# Nanobody design against a Seonamhaeicola DUF4377 domain-containing protein

Target, the DUF4377 domain-containing protein from Seonamhaeicola: MKALYLIVLFFGIVSNNNADQNTETVKAIFDFHDDGTFYFIDSADENETYTFLKADENAFKTYDLTDSKYEGKVFNITYRVETEKDDFDEDYDVWIIIKLDMVK

Starting nanobody, numbered sequentially along the chain: QVQLQESGGGLVQAGGSLRLSCATSTHLSRFDPMAWFRQAPGKEREFVAVLRLARDRTDYANSVKNRFTISRDNAKNTVYLQMNSLKPEDTAVYYCAAARPGRTSISPEYYDNWGQGTQVTVSS

Here is the predicted structure of the unmutated complex.
């Protein structure tokens, strides 16, 4: 099962809270933003990186990561992964920021 | 499907140089990162070099630091591995690899696309 929701789909359905069933959280250092893409380095393993191609409308309510002043800050990043099609009509995963909590 | 094609391998004497090329069938901007791996007979595939495309950040295996350089040419959709001061221990099949944006590392399992490989043989 491709990190899919176990409890999502109920009966024609008022679904909104079930989207959070497929969320994950990582602790990472904000590296930089470029053209709507947000780059992070894992807080424990500098060889591991996270690239988020999208962010939800309210993701930057507290910390607007288009501002370079947050570079180098550590966040707990809540995110989801959605499948999209590329130019070759092949599936690929898009990592989407939902919420940011700065680690102080 | 995205295709990666390595070229530039061959036979060279120790101390010599080679440049490997990895041509992609799409824009390099679709990937982050791109990397070179190598595999000698009877050994596991090992990390050689990585290029994180957004700021051209590079990193190298300790065994090749200061001898190898990864680079790119966006206009040609090509990534290069310049290999200088080659040693017999560098003898291997060299593979180009690319990952899609998301979670990545220097381990082979994070790479979605692989070339067929090109043989590099360094004679003593």
């Amino acid at each position: 099962m491709k990190a899919l929701y176990l409890i999502v789909l109920f009966f024609g359905i008022v679904s909104n809270n079930n989207a959070d069933q497929n969320t994950e959280t990582v602790k990472a250092i904000f590296d930089f933003h470029d053209d709507g893409t947000f780059y992070f380095i894992d807080s424990a393993d500098e060889n591991e990186t996270y690239t988020f191609l999208k962010a939800d409308e309210n993701a930057f309510k507290t910390y607007d990561l288009t501002d370079s002043k947050y570079e180098g800050k550590v966040f707990n990043i809540t995110y989801r992964v959605e499948t999209e099609k590329d130019d070759f009509d092949e599936d690929y995963d898009v990592w989407i920021i939902i919420k940011l909590d700065m680690v102080k | 499907q995205v295709q990666l094609q390595e070229s530039g391998g061959g036979l060279v004497q120790a101390g010599g140089s080679l440049r490997l090329s990895c041509a992609t069938s799409t824009h390099l901007s679709r990937f982050d990162p791109m990397a070179w791996f190598r595999q000698a007979p009877g050994k596991e595939r090992e990390f050689v070099a990585v290029l994180r495309l957004a700021r051209d950040r590079t990193d190298y295996a300790n065994s090749v630091k200061n001898r190898f350089t990864i680079s790119r040419d966006n206009a040609k959709n090509t990534v290069y591995l310049q290999m200088n001061s080659l040693k017999p221990e560098d003898t291997a099949v060299y593979y180009c690899a690319a990952a899609r944006p998301g979670r990545t590392s220097i381990s082979p399992e994070y790479y979605d696309n692989w070339g067929q490989g090109t043989q590099v043989t360094v004679s003593s």

All structures and binding outcomes described here were predicted by computation, and none was measured.

## CDR3 along the target strand

The first candidate carried T104→V and S105→I in CDR3, and with these replacements the complex was predicted to form far less readily. Binder T104 had hydrogen-bonded to target T49 both backbone to backbone and through a side chain, while S105 only grazed target N47 and E48. Valine resembles threonine in shape but lacks its hydroxyl, and placing hydrophobic side chains against this polar stretch may have been costly. The candidate could not be placed reliably on the target, and the starting nanobody remained the reference, the design to beat.

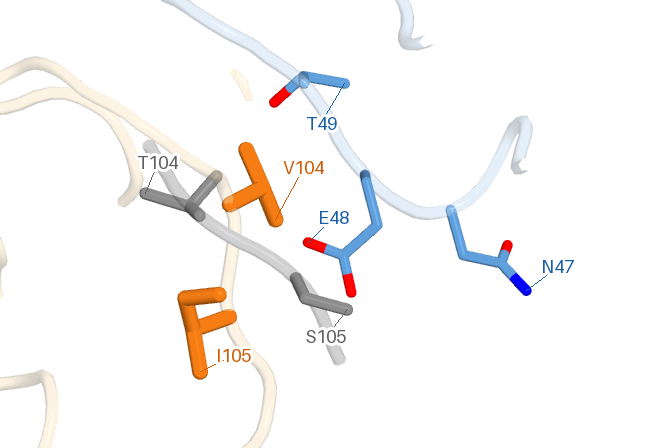
T104→V and S105→I beside target N47, E48 and T49, with old side chains in gray, new ones in orange and target residues in blue. Dashes in these pictures mark polar contacts in a single prediction; only those that persist from model to model count as bonds in the text.

Following G102→D and R103→F, the modelled complex showed severely impaired binding, with no dependable arrangement of the partners. Binder G102 had paired its backbone with target T51, while R103 lay against target E48, Y50 and W95 and formed a salt bridge with E48. The pair added a side chain where there had been none and turned a positive segment negative beside an acidic residue. Either change could have been responsible, and neither was kept.

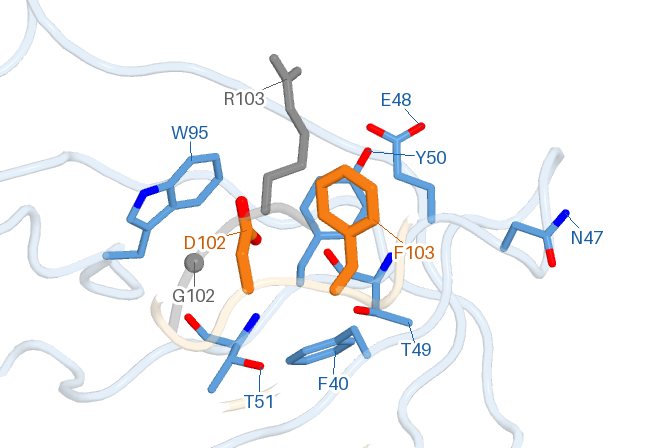
G102→D and R103→F laid onto the earlier design's pose, with target E48, Y50, T51 and W95.

A54→P with T104→S appeared to improve predicted binding, and this candidate became the reference. In CDR2, proline kept alanine's contacts with target F32 and Y39 and also reached D34, its ring plausibly offering the aromatics more surface. Serine preserved threonine's hydrogen bonding to target T49, and binder R100 gained a contact with target Y92. The improvement could not be assigned to either replacement alone.

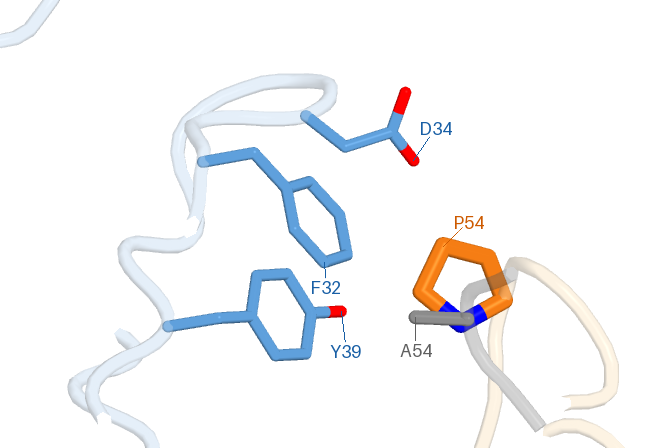
A54→P with target F32, D34 and Y39.

## CDR2 and the end of CDR1

Had L53→F and R55→G been adopted, the target would be expected to be held far more weakly. Binder L53 had only brushed target Y39, whereas R55 rested against target F32. Glycine removed the long side chain that lay on that ring and may have loosened the loop, while phenylalanine demanded more room next door. These explanations stayed tentative because the candidate gave no trustworthy model of the complex.

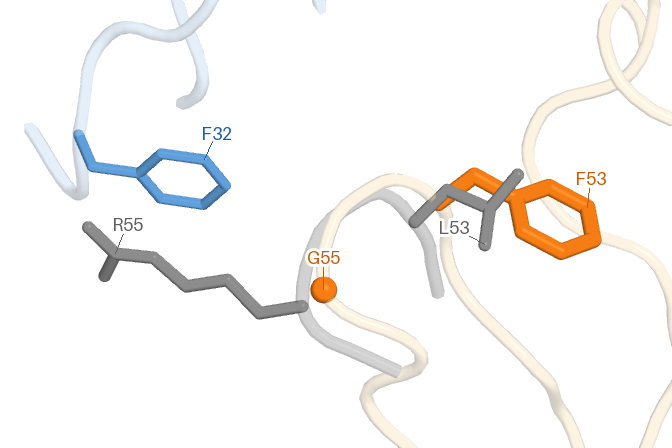
L53→F and R55→G with target F32.

Applied alone, P33→T was predicted to benefit binding, and it was carried forward. Neither proline nor threonine at this CDR1 position made a lasting contact with the target. However, the adjacent binder D32 now touched and hydrogen-bonded to target T51, and binder S105 bonded to the backbone of target N47. Binder T26 lost its packing against target F88, and S104 kept only its backbone bond to target T49. The benefit was probably indirect, with the removal of proline's constraint letting neighbouring residues settle differently.

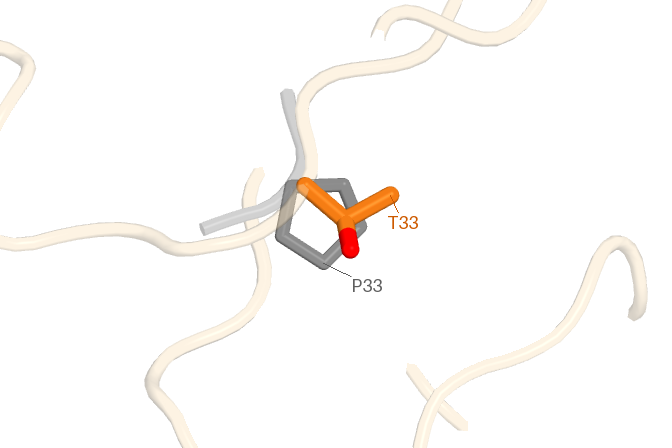
P33→T, with no target residue near enough to be drawn.

## CDR3 and the region around target E48

Predicted binding by the candidate with S105→N and S107→P surpassed that of the reference, and both replacements were retained. Where serine had bonded to the backbone of target N47, asparagine hydrogen-bonded to target D45 and E48 and nestled against N47 and E48. Its longer, neutral amide can donate hydrogen bonds to carboxylates, which seemed well suited to this acidic patch. Binder R103 also gained a hydrogen bond to target Y79. Position 107 had no persistent contact before or after, although proline may have contributed by stiffening the loop.

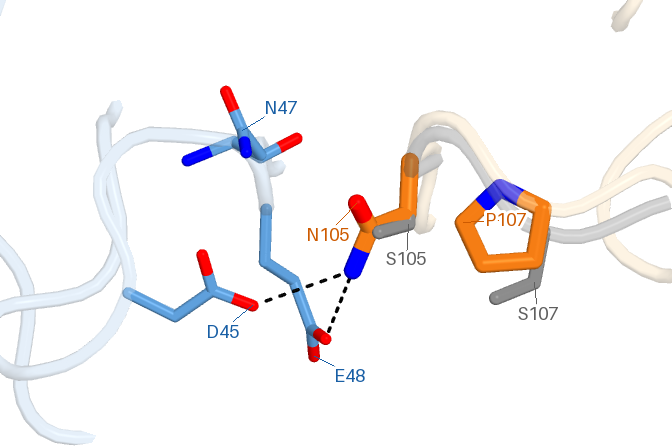
S105→N and S107→P with target D45, N47 and E48.

Upon R103→G and S104→D, the complex was predicted to form much less readily, and the candidate was set aside without a reliable bound structure. Glycine stripped away the side chain that had spanned target E48, Y50, Y79 and W95. Aspartate could in principle have kept serine's backbone bond to target T49, but it brought negative charge near target E48 just as the compensating arginine was removed.

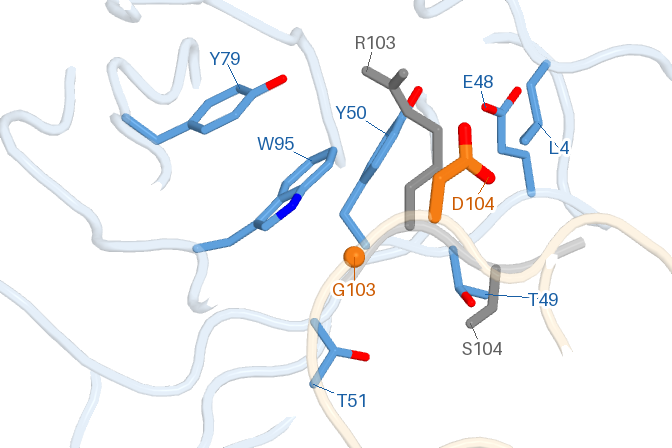
R103→G and S104→D with target E48, T49, Y50, Y79 and W95.

## The acidic patches and the T49–T51 strand

Following T26→Y, the modelled complex showed essentially unchanged binding. Threonine had only skimmed target F88, whereas tyrosine lay against target D86 and F88 and hydrogen-bonded to D86. The added contacts looked favorable and did not explain the lack of a gain. The reference kept T26.

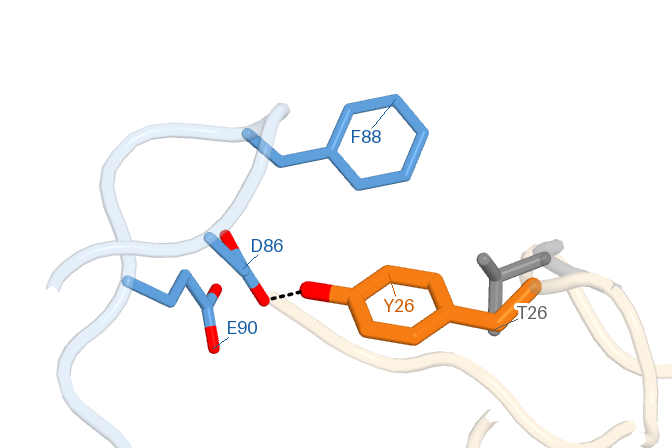
T26→Y with target D86, F88 and E90.

R57→S with N105→D appeared to impair predicted binding greatly, and neither was retained. Binder R57 had been in marginal contact with target D31 and I41, and serine found no regular partner. Aspartate at 105 still touched target E48, but the amide's hydrogen bonds gave way to a negative charge close to target D45 and E48. Binder R103 also lost its bond to target Y79. Repulsion at 105 was the likeliest cause, though losing the positive charge at 57 may have added to it.

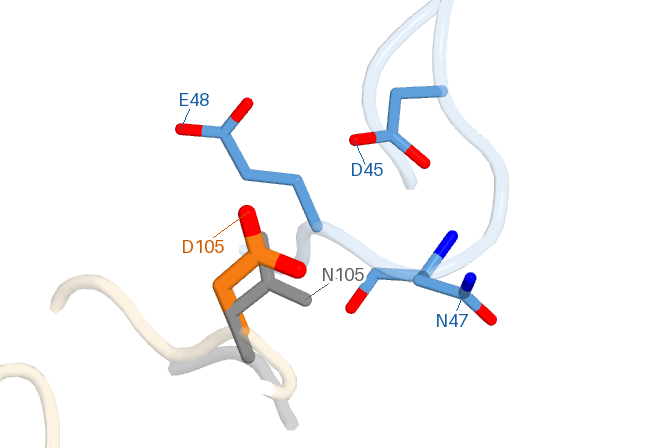
N105→D with target D45, N47 and E48.

With D32→H and R103→M in place, the target was expected to be held more weakly, so the reference stood. Histidine kept a hydrogen bond to target T51, added bonding to T49 and leaned on Y39. Methionine preserved arginine's packing against target E48, Y50 and W95, but not the salt bridge to E48 or the hydrogen bond to Y79. This suggested that filling the site was not enough without arginine's charged tip, although a cost from histidine could not be excluded.

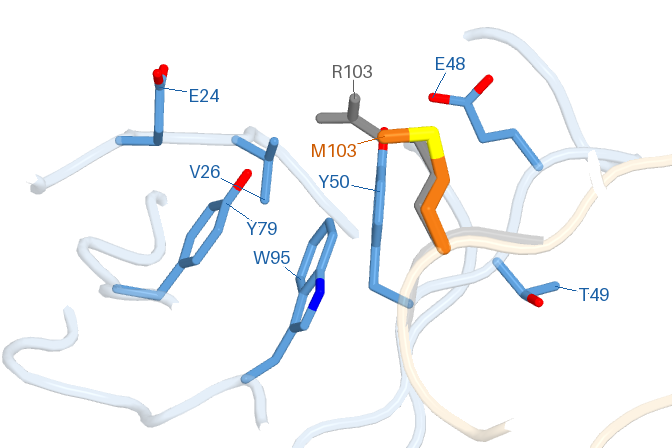
R103→M with target E48, Y50, Y79 and W95.

Applied together, D32→F and R52→N were predicted to be highly detrimental to binding and were dropped. Binder D32 had hydrogen-bonded to target T51, and R52 to target T49 and the backbone of N47. Phenylalanine's side chain cannot make such bonds, and asparagine was probably too short to reach arginine's partners. No convincing complex emerged to show which loss mattered more.

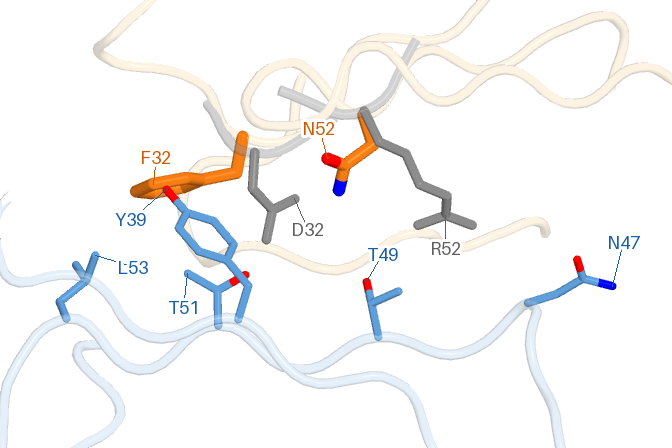
D32→F and R52→N with target Y39, N47, T49 and T51.

Computed binding by the R30→E candidate resembled that of the reference, which kept its arginine. Binder R30 had formed a salt bridge with target D87, while glutamate made no sustained contact. Since even a charge reversal was tolerated, this bridge to a target loop probably contributed little, as often happens when water competes for both charges.

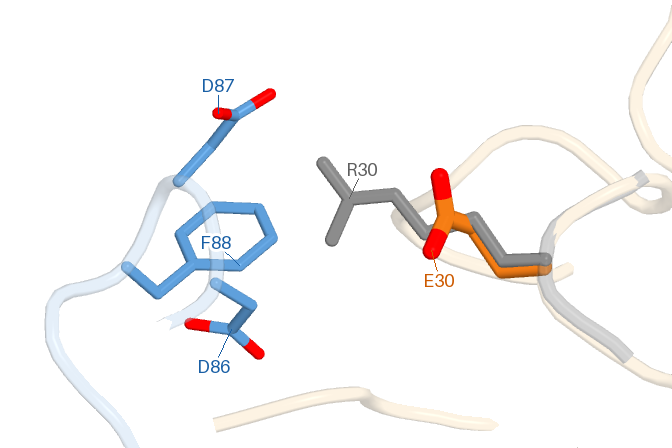
R30→E with target D86, D87 and F88.

## The aromatic contacts of CDR2 and the centre of CDR3

Upon P54→W and R103→S, the complex was computed to form far less readily, and the pair was discarded with no clear binding geometry. Serine was too short to reproduce arginine's contacts with target E48, Y50, Y79 and W95. Tryptophan may also have crowded the spot where proline met target F32 and Y39. Every candidate lacking R103 had fared worse, which pointed to its importance, but each had also carried a second replacement.

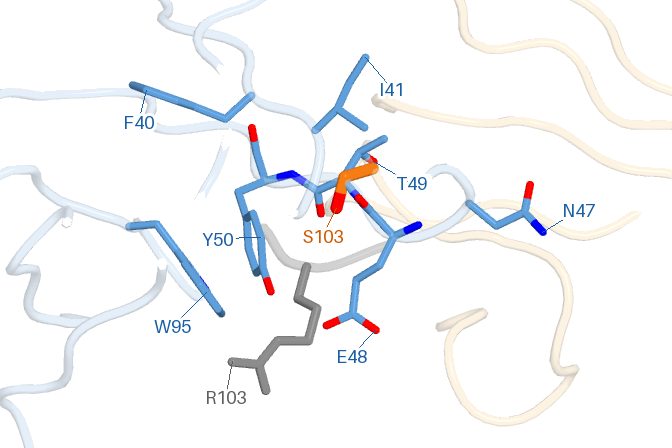
R103→S laid onto the earlier design's pose, with target E48, Y50 and W95.

Following R30→H and P54→F, the modelled complex showed impaired binding, and the reference was unchanged. Histidine reduced the salt bridge with target D87 to a glancing contact. Phenylalanine met target F32 and Y39, as proline had, and also D34, while binder R55 gained a salt bridge with target D31. The earlier tolerance of R30→E made position 54 the likelier source of the loss. Its contacts did not explain why, but proline's compactness or rigidity may have mattered.

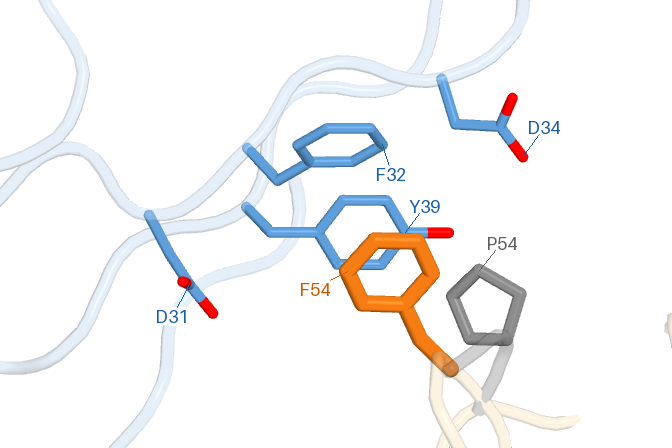
P54→F with target D31, F32, D34 and Y39.

R52→V with P101→Q appeared to weaken predicted binding sharply, leaving the nanobody's placement uncertain, and neither was kept. Valine could not supply arginine's hydrogen bonds to target N47 and T49. Binder P101 had sat against target T51 and L53, and the flexible, polar glutamine may have both fitted that surface poorly and unsettled the backbone pairing that began at the next residue.

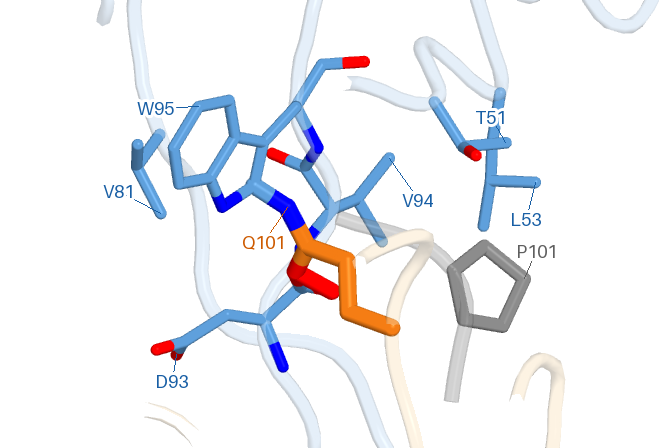
P101→Q with target T51, L53, D93 and W95.

Were G102→V adopted, the target would be expected to be held far more weakly. Binder G102 had hydrogen-bonded to target T51 through the backbone, and this single replacement was enough to leave no credible bound arrangement. Valine has the same backbone bonding groups, so the likely problem was its branched side chain, which may have lacked room or disfavored a conformation open to glycine. G102 stayed.

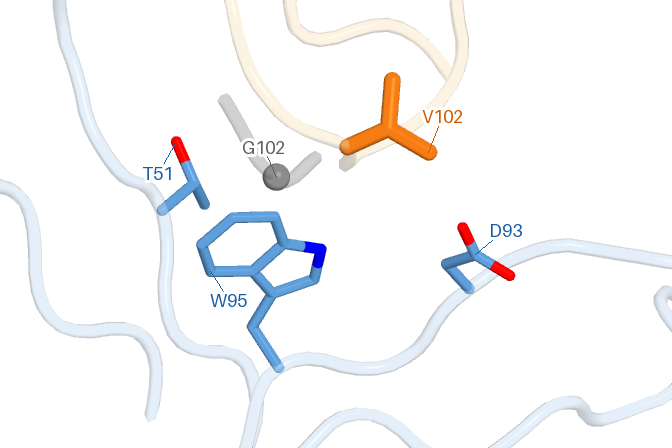
G102→V with target T51, D93 and W95.

## The interface as a whole

The best design combined P33→T, A54→P, T104→S, S105→N and S107→P, and was predicted to bind far better than the starting nanobody, through a confidently modelled interface.

Its sequence: QVQLQESGGGLVQAGGSLRLSCATSTHLSRFDTMAWFRQAPGKEREFVAVLRLPRDRTDYANSVKNRFTISRDNAKNTVYLQMNSLKPEDTAVYYCAAARPGRSNIPPEYYDNWGQGTQVTVSS

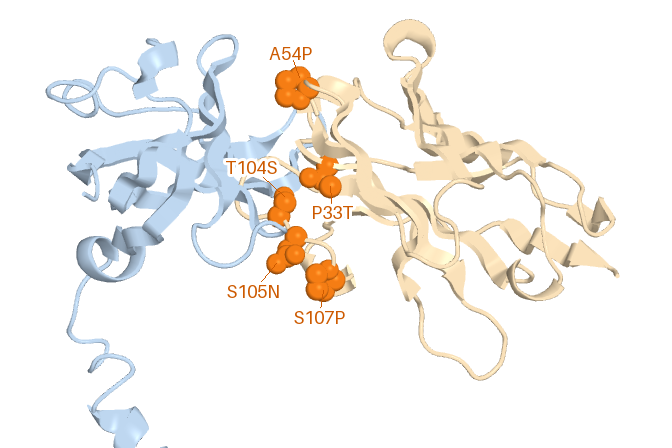
The whole final complex, with the target in pale blue, the binder in pale orange and side chains that differ from the start as orange spheres.

The predictions favored a binder whose CDR3 backbone paired with target T49 and T51. This went with proline at 101, glycine at 102 and a small hydroxyl-bearing residue at 104. Arginine at 103 combined packing against target Y50 and W95 with a charge complementary to E48, and a neutral hydrogen-bond donor at 105 suited target D45 and E48. Of these positions, only 102 was tested alone.

Around that core, the favored binder had polar residues at 32 and 52 bonding to the same target strand, a compact proline at 54 against target F32 and Y39, arginine at 55, and threonine in place of proline at 33. Positions 26 and 30 were indifferent to the single replacements tried. The predictions argued against negative charge at 102, 104 or 105, bulk at 54 or 102, and giving up the arginine at 52 or 103.